# Mutational analysis of a nanobody against a bacterial antibiotic biosynthesis monooxygenase

The starting design was a 123-residue nanobody (VHH) set against a largely helical surface of a bacterial antibiotic biosynthesis monooxygenase. All structures and binding effects described here were computed rather than measured.

Target sequence: MIVKNVVIAEFHVLKEHVETLEEGFRNSFSDTRAYSGCISIDAYLDETASTFIVVQDWESFEHYDAYLNWRIESGLFDFFDRILVGGRKGFRVRKLKKKDV

Starting design: QVQLVETGGGLVQAGGSLRLSCAASGSTSSIAIMGWFRQAPGKEREFVATIESAMRVAYYADSVKGRFTISRDNGKNMVYLQMHSLKPEDTAIYYCAASRSAKDLTEEAMGYWGQGTQVTVSS

Folding the sequences together gives this model.
Amino acid sequence: MIVKNVVIAEFHVLKEHVETLEEGFRNSFSDTRAYSGCISIDAYLDETASTFIVVQDWESFEHYDAYLNWRIESGLFDFFDRILVGGRKGFRVRKLKKKDV
Amino acid sequence: QVQLVETGGGLVQAGGSLRLSCAASGSTSSIAIMGWFRQAPGKEREFVATIESAMRVAYYADSVKGRFTISRDNGKNMVYLQMHSLKPEDTAIYYCAASRSAKDLTEEAMGYWGQGTQVTVSS
């Protein structure tokens, strides 16, 4: 039985910065895919809501937390404050366990 | 303490290409921004390009867009400025700069500076 630890990150991006955030994902996802515990990462854009949804699989939520902290130490939230609606409040994360239903 | 060392400057003909490198050493784990500024003789130092560490988003001065590309080496504290289609007005001392904060991308926010490398573009 494969147990997946799904992380959904939502980015409500200022309209003028949609391409800026997309560039950020394009430039950084290879690092994310190489980070300890990352199984997969994919980005999706809801154009009408100006919102990226990033769907991720991780070996554990602890691996994801280490990865996120690494990004935060590199200035991630300061970047968000410039490009997201409401600054860093435009970034939301949900950690989801697969349910056997 | 962060030290920045630029390399790759030199003399090049107009229309030519040059690649600048900047190596950061010391307490580098918290560097949030690295970039390039330049100063021509008799002029104020001006912004050229920056790249953020967190997402590696690049920003460029209008005068260099489409001709210069800033990049960062993964897992290393190296930043590069690839310059194409060089013009005599690109002649300047090019300085590598860095900041521990990504809140402000201006020259005034940069906490660390290299000694500079001369780029001379002949007509």
């Amino acid at each position: 039985m494969i147990v997946k630890n799904v992380v959904i990150a939502e980015f409500h991006v200022l309209k003028e910065h949609v391409e800026t955030l997309e560039e950020g994902f394009r430039n950084s996802f290879s690092d994310t895919r190489a980070y300890s515990g990352c199984i997969s990462i994919d980005a999706y854009l809801d154009e009408t809501a100006s919102t990226f949804i990033v769907v991720q699989d991780w070996e554990s939520f602890e691996h994801y937390d280490a990865y996120l902290n690494w990004r935060i130490e590199s200035g991630l939230f300061d970047f968000f404050d410039r490009i997201l609606v409401g600054g860093r409040k435009g970034f939301r994360v949900r950690k989801l366990k697969k349910k056997d239903v | 303490q962060v030290q920045l060392v630029e390399t790759g400057g030199g003399l090049v003909q107009a229309g030519g290409s040059l690649r600048l490198s900047c190596a950061a050493s010391g307490s580098t784990s918290s560097i949030a921004i690295m970039g390039w500024f330049r100063q021509a003789p008799g002029k104020e130092r001006e912004f050229v390009a920056t790249i953020e560490s967190a997402m590696r988003v690049a920003y460029y001065a209008d005068s260099v867009k489409g001709r210069f590309t800033i990049s960062r080496d993964n897992g290393k504290n190296m930043v590069y400025l690839q310059m194409h289609s060089l013009k005599p007005e690109d002649t300047a001392i090019y300085y590598c700069a860095a900041s521990r904060s990504a809140k402000d991308l201006t020259e005034e926010a940069m906490g660390y500076w290299g000694q500079g490398t001369q780029v001379t573009v002949s007509s």

Residues are numbered sequentially along each chain, without an antibody numbering scheme. In the binder's CDR2, Met55 lay against target Gly24, Phe25, Leu76 and Phe79, while binder Glu52 and Val57 also met target Phe79. CDR3 reached target Asp78 and Arg82. Each variant was compared with the parent sequence, meaning the best design at that point.

## Contacts across the three loops

Variant 1 combined S30V, A54V and V57Y. Binder Ser30 had grazed target Glu73, and binder Val57 had rested on target Phe79. Binder Ala54 had sat against target Ser74 and Leu76, its backbone hydrogen-bonded to target Arg71. Introducing these mutations gave a large decline in predicted binding. No reliable pose emerged; crowding by the larger side chains was one possible cause.

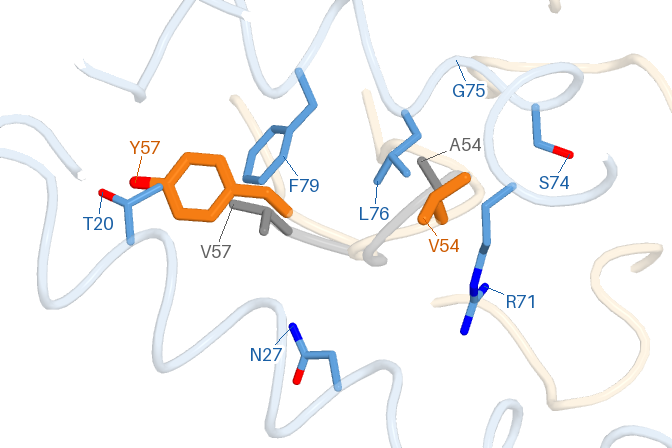
A54V and V57Y near target Arg71, Ser74, Leu76 and Phe79, with old side chains in gray, new ones in orange and target residues in blue. These views use one predicted model apiece and draw its polar contacts as dashes; some don't hold up in repeat predictions, and the text doesn't count them.

Variant 2 carried L105W, at a CDR3 leucine that had leaned on target Arg82. Engineered into the parent sequence, the mutation preserved predicted binding and was not retained. The tryptophan met the same arginine, whose salt bridge to binder Glu52 disappeared, perhaps offsetting any benefit from the broader ring.

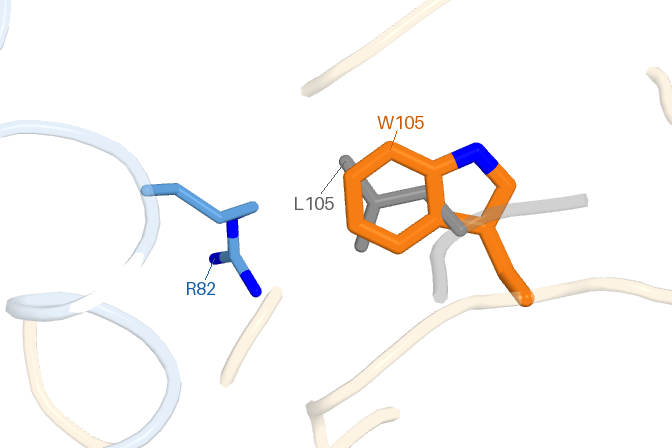
L105W beside target Arg82.

Variant 3 placed S29R in CDR1, where the serine had made no consistent target contact. It was predicted to bind much like the parent sequence and was set aside. The arginine only brushed target Glu73, apparently too lightly for the opposite charges to matter.

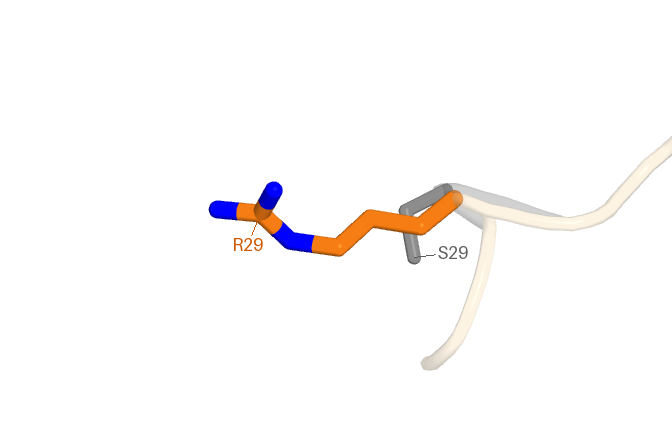
S29R, with no target residue close enough to be drawn.

Variant 4 paired R56L with L105W. Binder Arg56 had packed against and hydrogen-bonded with target Asn27 and formed a salt bridge with target Asp31; binder Leu105 had contacted target Arg82. With this pair, the binder ended up binding better in the prediction, and both mutations were carried forward. Binder Leu56 kept its packing and backbone hydrogen bond with target Asn27, but lost the bond to that residue's backbone and the salt bridge. Binder Trp105 lay on target Arg82, which again parted from binder Glu52. Because L105W alone had been neutral, the gain probably depended on R56L, although the contacts did not explain it.

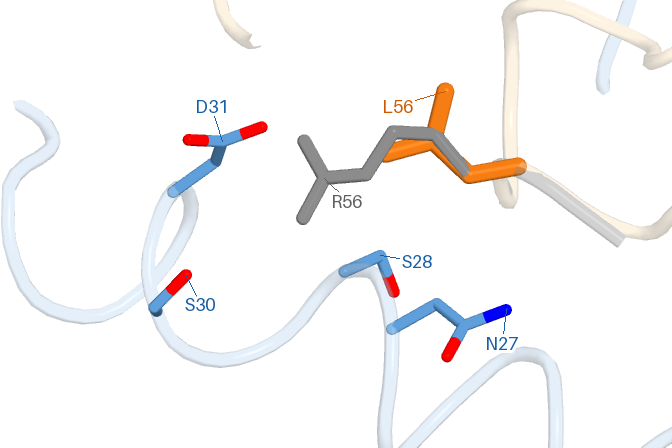
R56L near target Asn27, Ser28 and Asp31.

## CDR2 and its neighbors around target Ser74 and Phe79

Variant 5 comprised S53T, Y59W and S101N. The original contacts had all been light: binder Ser53 with target Ser74, binder Tyr59 with target Thr20, Phe79 and Arg82, and binder Ser101 with target Asp78. Introducing the set produced a steep fall in predicted binding. The complex could not be modelled with confidence, and no single mutation could be blamed.

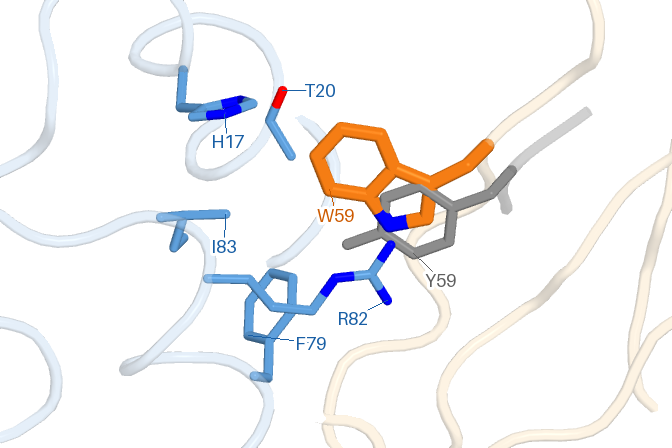
Y59W near target Thr20, Phe79, Arg82 and Ile83.

Variant 6 carried E52I, replacing a glutamate that still touched target Phe79 but no longer had its salt bridge. The mutation tightened predicted binding and joined the parent sequence. The isoleucine also rested on target Phe79, and a backbone hydrogen bond to target Arg82 passed from binder Ala102 to binder Lys103. A hydrocarbon side chain probably suited the aromatic ring better than an unpaired carboxylate, which is costly to shield from water.

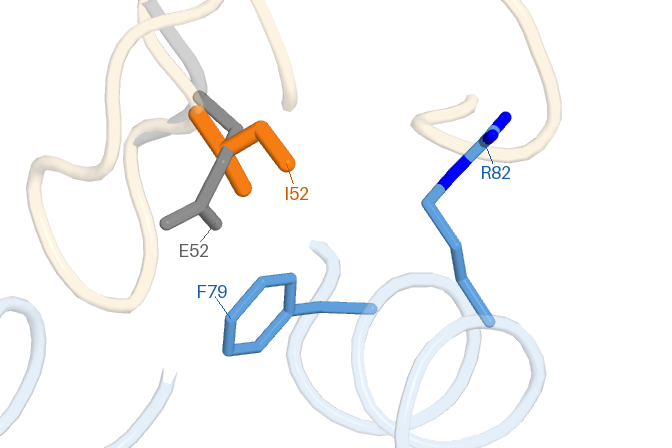
E52I beside target Phe79 and Arg82.

Variant 7 joined A54S with S101V. Binder Ala54 had nestled against target Ser74 and Leu76, with backbone hydrogen bonds to target Arg71 and Ser74, while binder Ser101 had skimmed target Asp78. This variant was predicted to bind far more loosely. Binder Ser54 kept the packing but lost the bond to target Ser74, and binder Val101 remained a marginal contact. The missing bond may have contributed, but the two mutations were not separated.

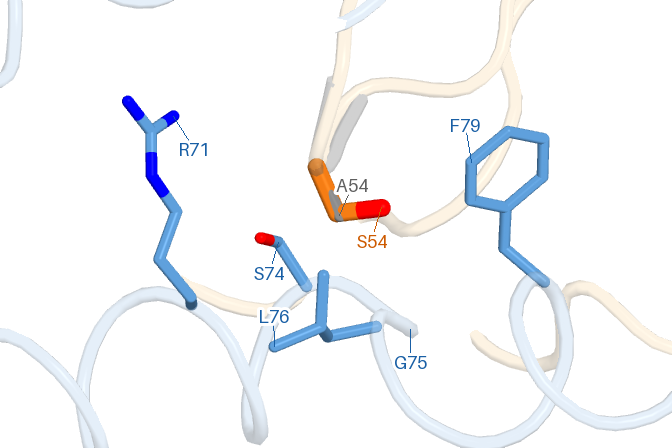
A54S among target Arg71, Ser74, Gly75 and Leu76.

Variant 8 carried A54V alone, at the same closely packed, hydrogen-bonded alanine. The binder ended up with much worse predicted binding. The valine touched target Arg71, Ser74, Gly75, Leu76 and Phe79, yet made neither backbone hydrogen bond. Binder Ile52 lost contact with target Phe79, and binder Met55 left target Leu76 while gaining a backbone bond to target Asn27. The branched side chain probably pushed the loop out of position, so touching more residues did not mean a better fit.

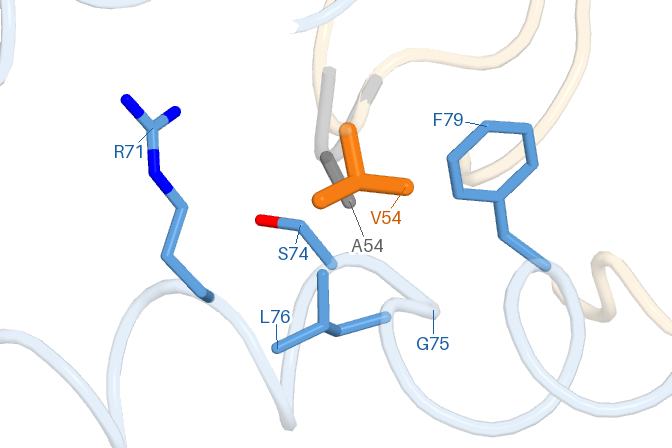
A54V among target Arg71, Ser74, Gly75, Leu76 and Phe79.

Variant 9 combined A54T, again at that alanine, with I31H, at a CDR1 isoleucine that had grazed target Ser74. Introducing both brought a decline in computed binding. Binder Thr54 kept both backbone hydrogen bonds and added a bond to the backbone of target Arg71. However, binder His31 made no lasting contact, and binder Leu56 lost its packing against target Asn27. The preserved bonds might explain why the penalty was milder than with valine, though I31H confounded the comparison.

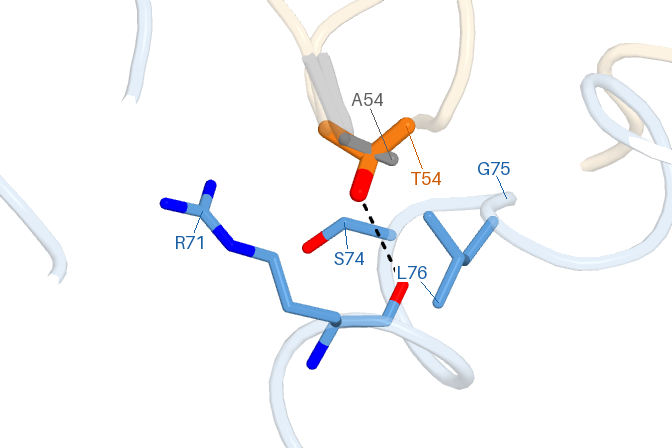
A54T among target Arg71, Ser74, Gly75 and Leu76.

## The target helix bearing Asp78, Phe79 and Arg82

Variant 10 carried D104N, at a CDR3 aspartate in glancing contact with target Arg82. The mutation left predicted binding essentially unchanged and was not kept. The asparagine was equally peripheral, suggesting that the negative charge had contributed little.

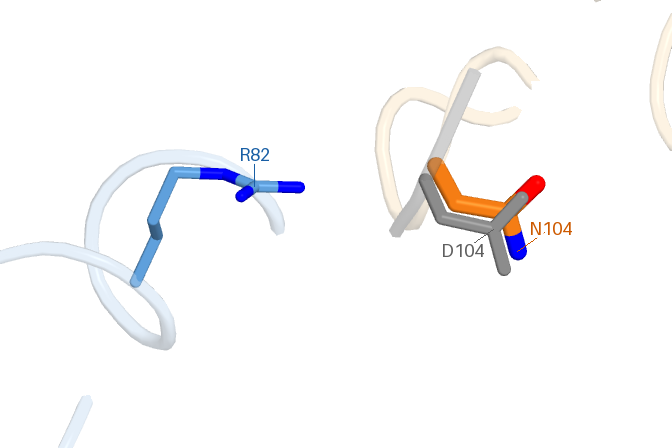
D104N near target Arg82.

Variant 11 comprised V57T, Y59F and A102G. Binder Val57 had lain against target Phe79, binder Tyr59 had brushed target Thr20, Phe79, Arg82 and Ile83, and the backbone of binder Ala102 had hydrogen-bonded to target Asp78. The variant was predicted to bind much more weakly. No dependable pose was obtained, leaving added polarity and greater loop flexibility as untested explanations.

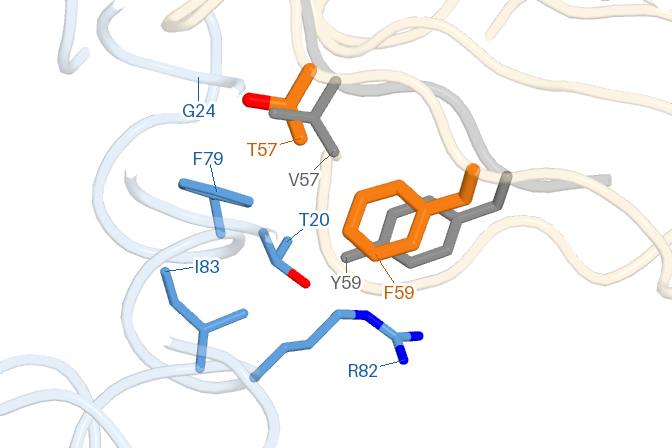
Y59F and V57T near target Thr20, Gly24, Phe79 and Ile83.

Variant 12 isolated V57T, at the valine resting on target Phe79. Here the binder ended up binding far worse in the model. The threonine still met that ring. Since the two side chains are similar in shape, the likely cost was a hydroxyl replacing a methyl group in a nonpolar contact.

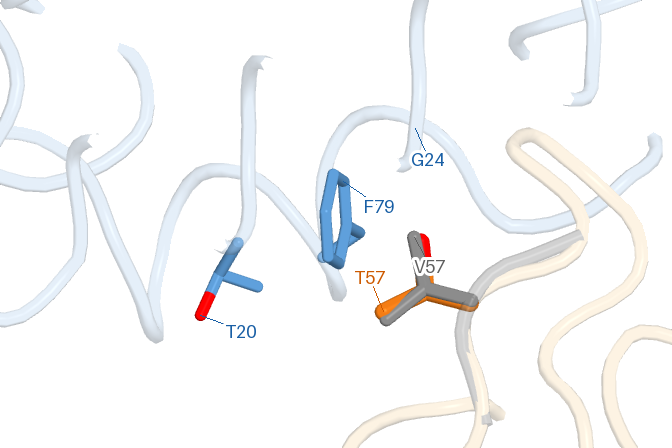
V57T beside target Thr20, Gly24 and Phe79.

Variant 13 carried A102L, at the alanine whose backbone bonded to target Asp78. Introducing it caused a large drop in predicted binding. The binder could not be placed reliably, possibly because a backbone so near the target left no room for leucine.

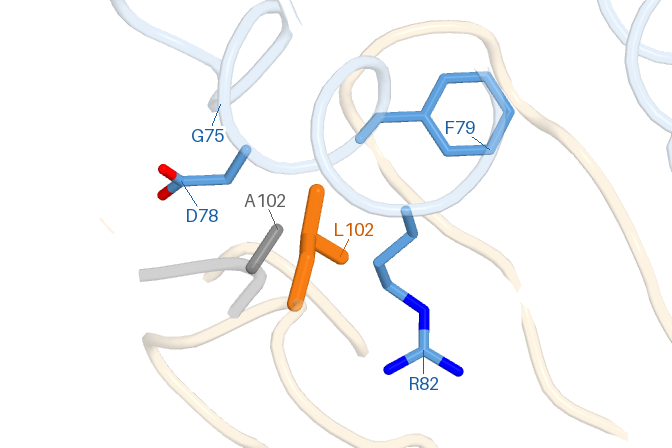
A102L near target Gly75, Asp78, Phe79 and Arg82.

## CDR1 and the other loops, from target Glu73 to Arg82

Variant 14 combined S29R, S30G and S53T. Each serine had made only faint contact: binder Ser29 with target Ser74, binder Ser30 with target Glu73, and binder Ser53 with target Arg71 and Ser74. Engineered into the parent sequence, the mutations strengthened predicted binding, and all were carried forward. Binder Arg29 formed a salt bridge with target Glu73, which binder Gly30 only skimmed, and binder Thr53 settled against target Ser74. S29R alone had been neutral earlier, so glycine may have helped the arginine reach its partner, but individual contributions were unresolved.

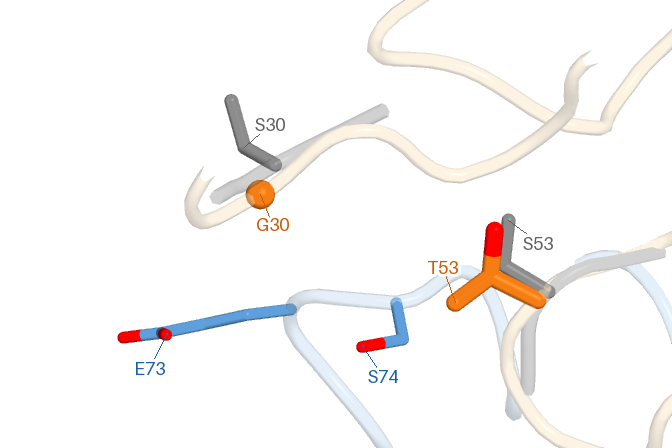
S53T and S30G near target Glu73 and Ser74.

Variant 15 comprised G30S, S101F and W105I. Binder Gly30 had grazed target Glu73, binder Ser101 had by now formed a hydrogen bond to target Asp78, and binder Trp105 had covered target Arg82. This variant was predicted to hold the target far more loosely. Binder Ser30 stayed peripheral, binder Phe101 lacked the hydrogen bond, and binder Ile105 scarcely reached the arginine. Binder Met55 gained contact with target Leu21, but binder Ala54 lost its bond to target Arg71. Weakened anchoring in both CDR3 and CDR2 was a plausible cause.

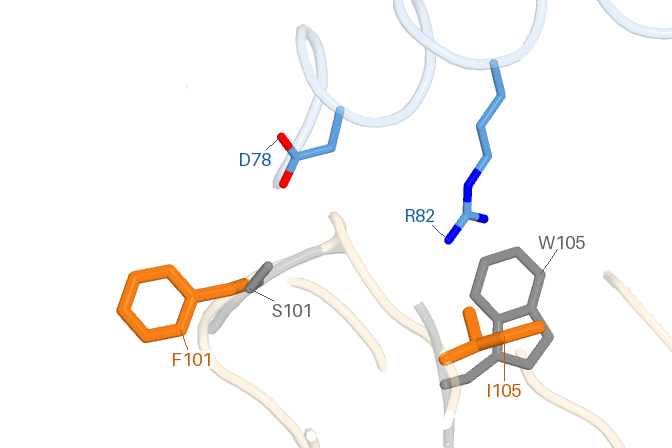
W105I and S101F beside target Asp78 and Arg82.

Variant 16 carried A102R, at an alanine that both touched and hydrogen-bonded to target Asp78. The binder ended up with far poorer predicted binding. No trustworthy pose was found. As with leucine, bulk was the likely obstacle, despite the nearby negative charge.

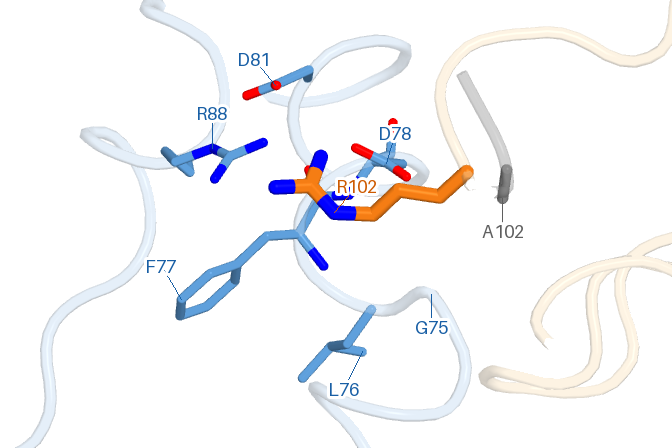
A102R laid onto the earlier design's pose, near target Gly75, Phe77, Asp78 and Asp81.

Variant 17 combined G30R, I31M and A54R. Binder Gly30 and Ile31 had brushed target Glu73 and Ser74, respectively. Binder Ala54 had fitted against target Ser74, Gly75 and Leu76 with both backbone bonds intact. Introducing the mutations gave a sharp decline in predicted binding. The pose was uncertain, although an oversized residue at binder position 54 would be consistent with the A54V result.

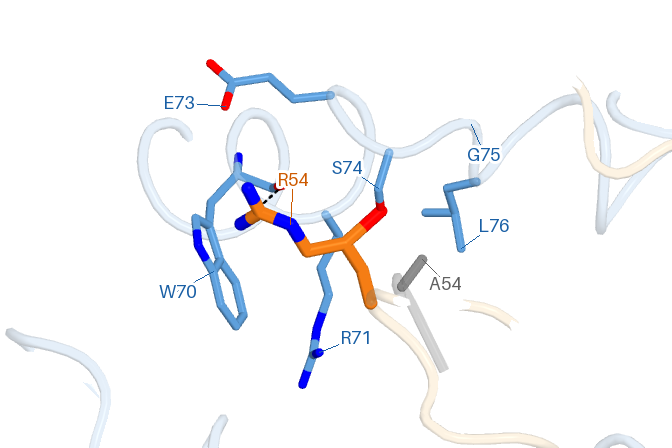
A54R among target Trp70, Arg71, Glu73, Ser74 and Leu76.

## The complete interface

The best design was variant 14, which carried S29R, S30G, E52I, S53T, R56L and L105W. It was predicted to bind far better than the starting design, with a confidently modelled interface.

Final design: QVQLVETGGGLVQAGGSLRLSCAASGSTRGIAIMGWFRQAPGKEREFVATIITAMLVAYYADSVKGRFTISRDNGKNMVYLQMHSLKPEDTAIYYCAASRSAKDWTEEAMGYWGQGTQVTVSS

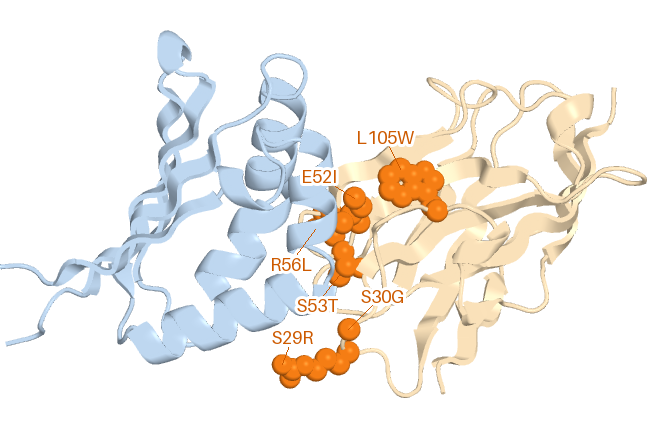
The whole final complex, with the target in pale blue, the binder in pale orange and side chains that differ from the start as orange spheres.

The predictions favored a nonpolar CDR2 core, with binder Ile52, Met55 and Val57 around target Phe79 and binder Leu56 against target Asn27. They also favored alanine at binder positions 54 and 102, where the backbone bonded to target Arg71 and Ser74, and to target Asp78, respectively. Around this core, the preferred design paired binder Arg29 with target Glu73, binder Thr53 with target Ser74, binder Ser101 with target Asp78, and binder Lys103 and Trp105 with target Arg82, though none of these was shown to help alone. The changes most clearly disfavored were added bulk at either alanine and a polar group at binder position 57.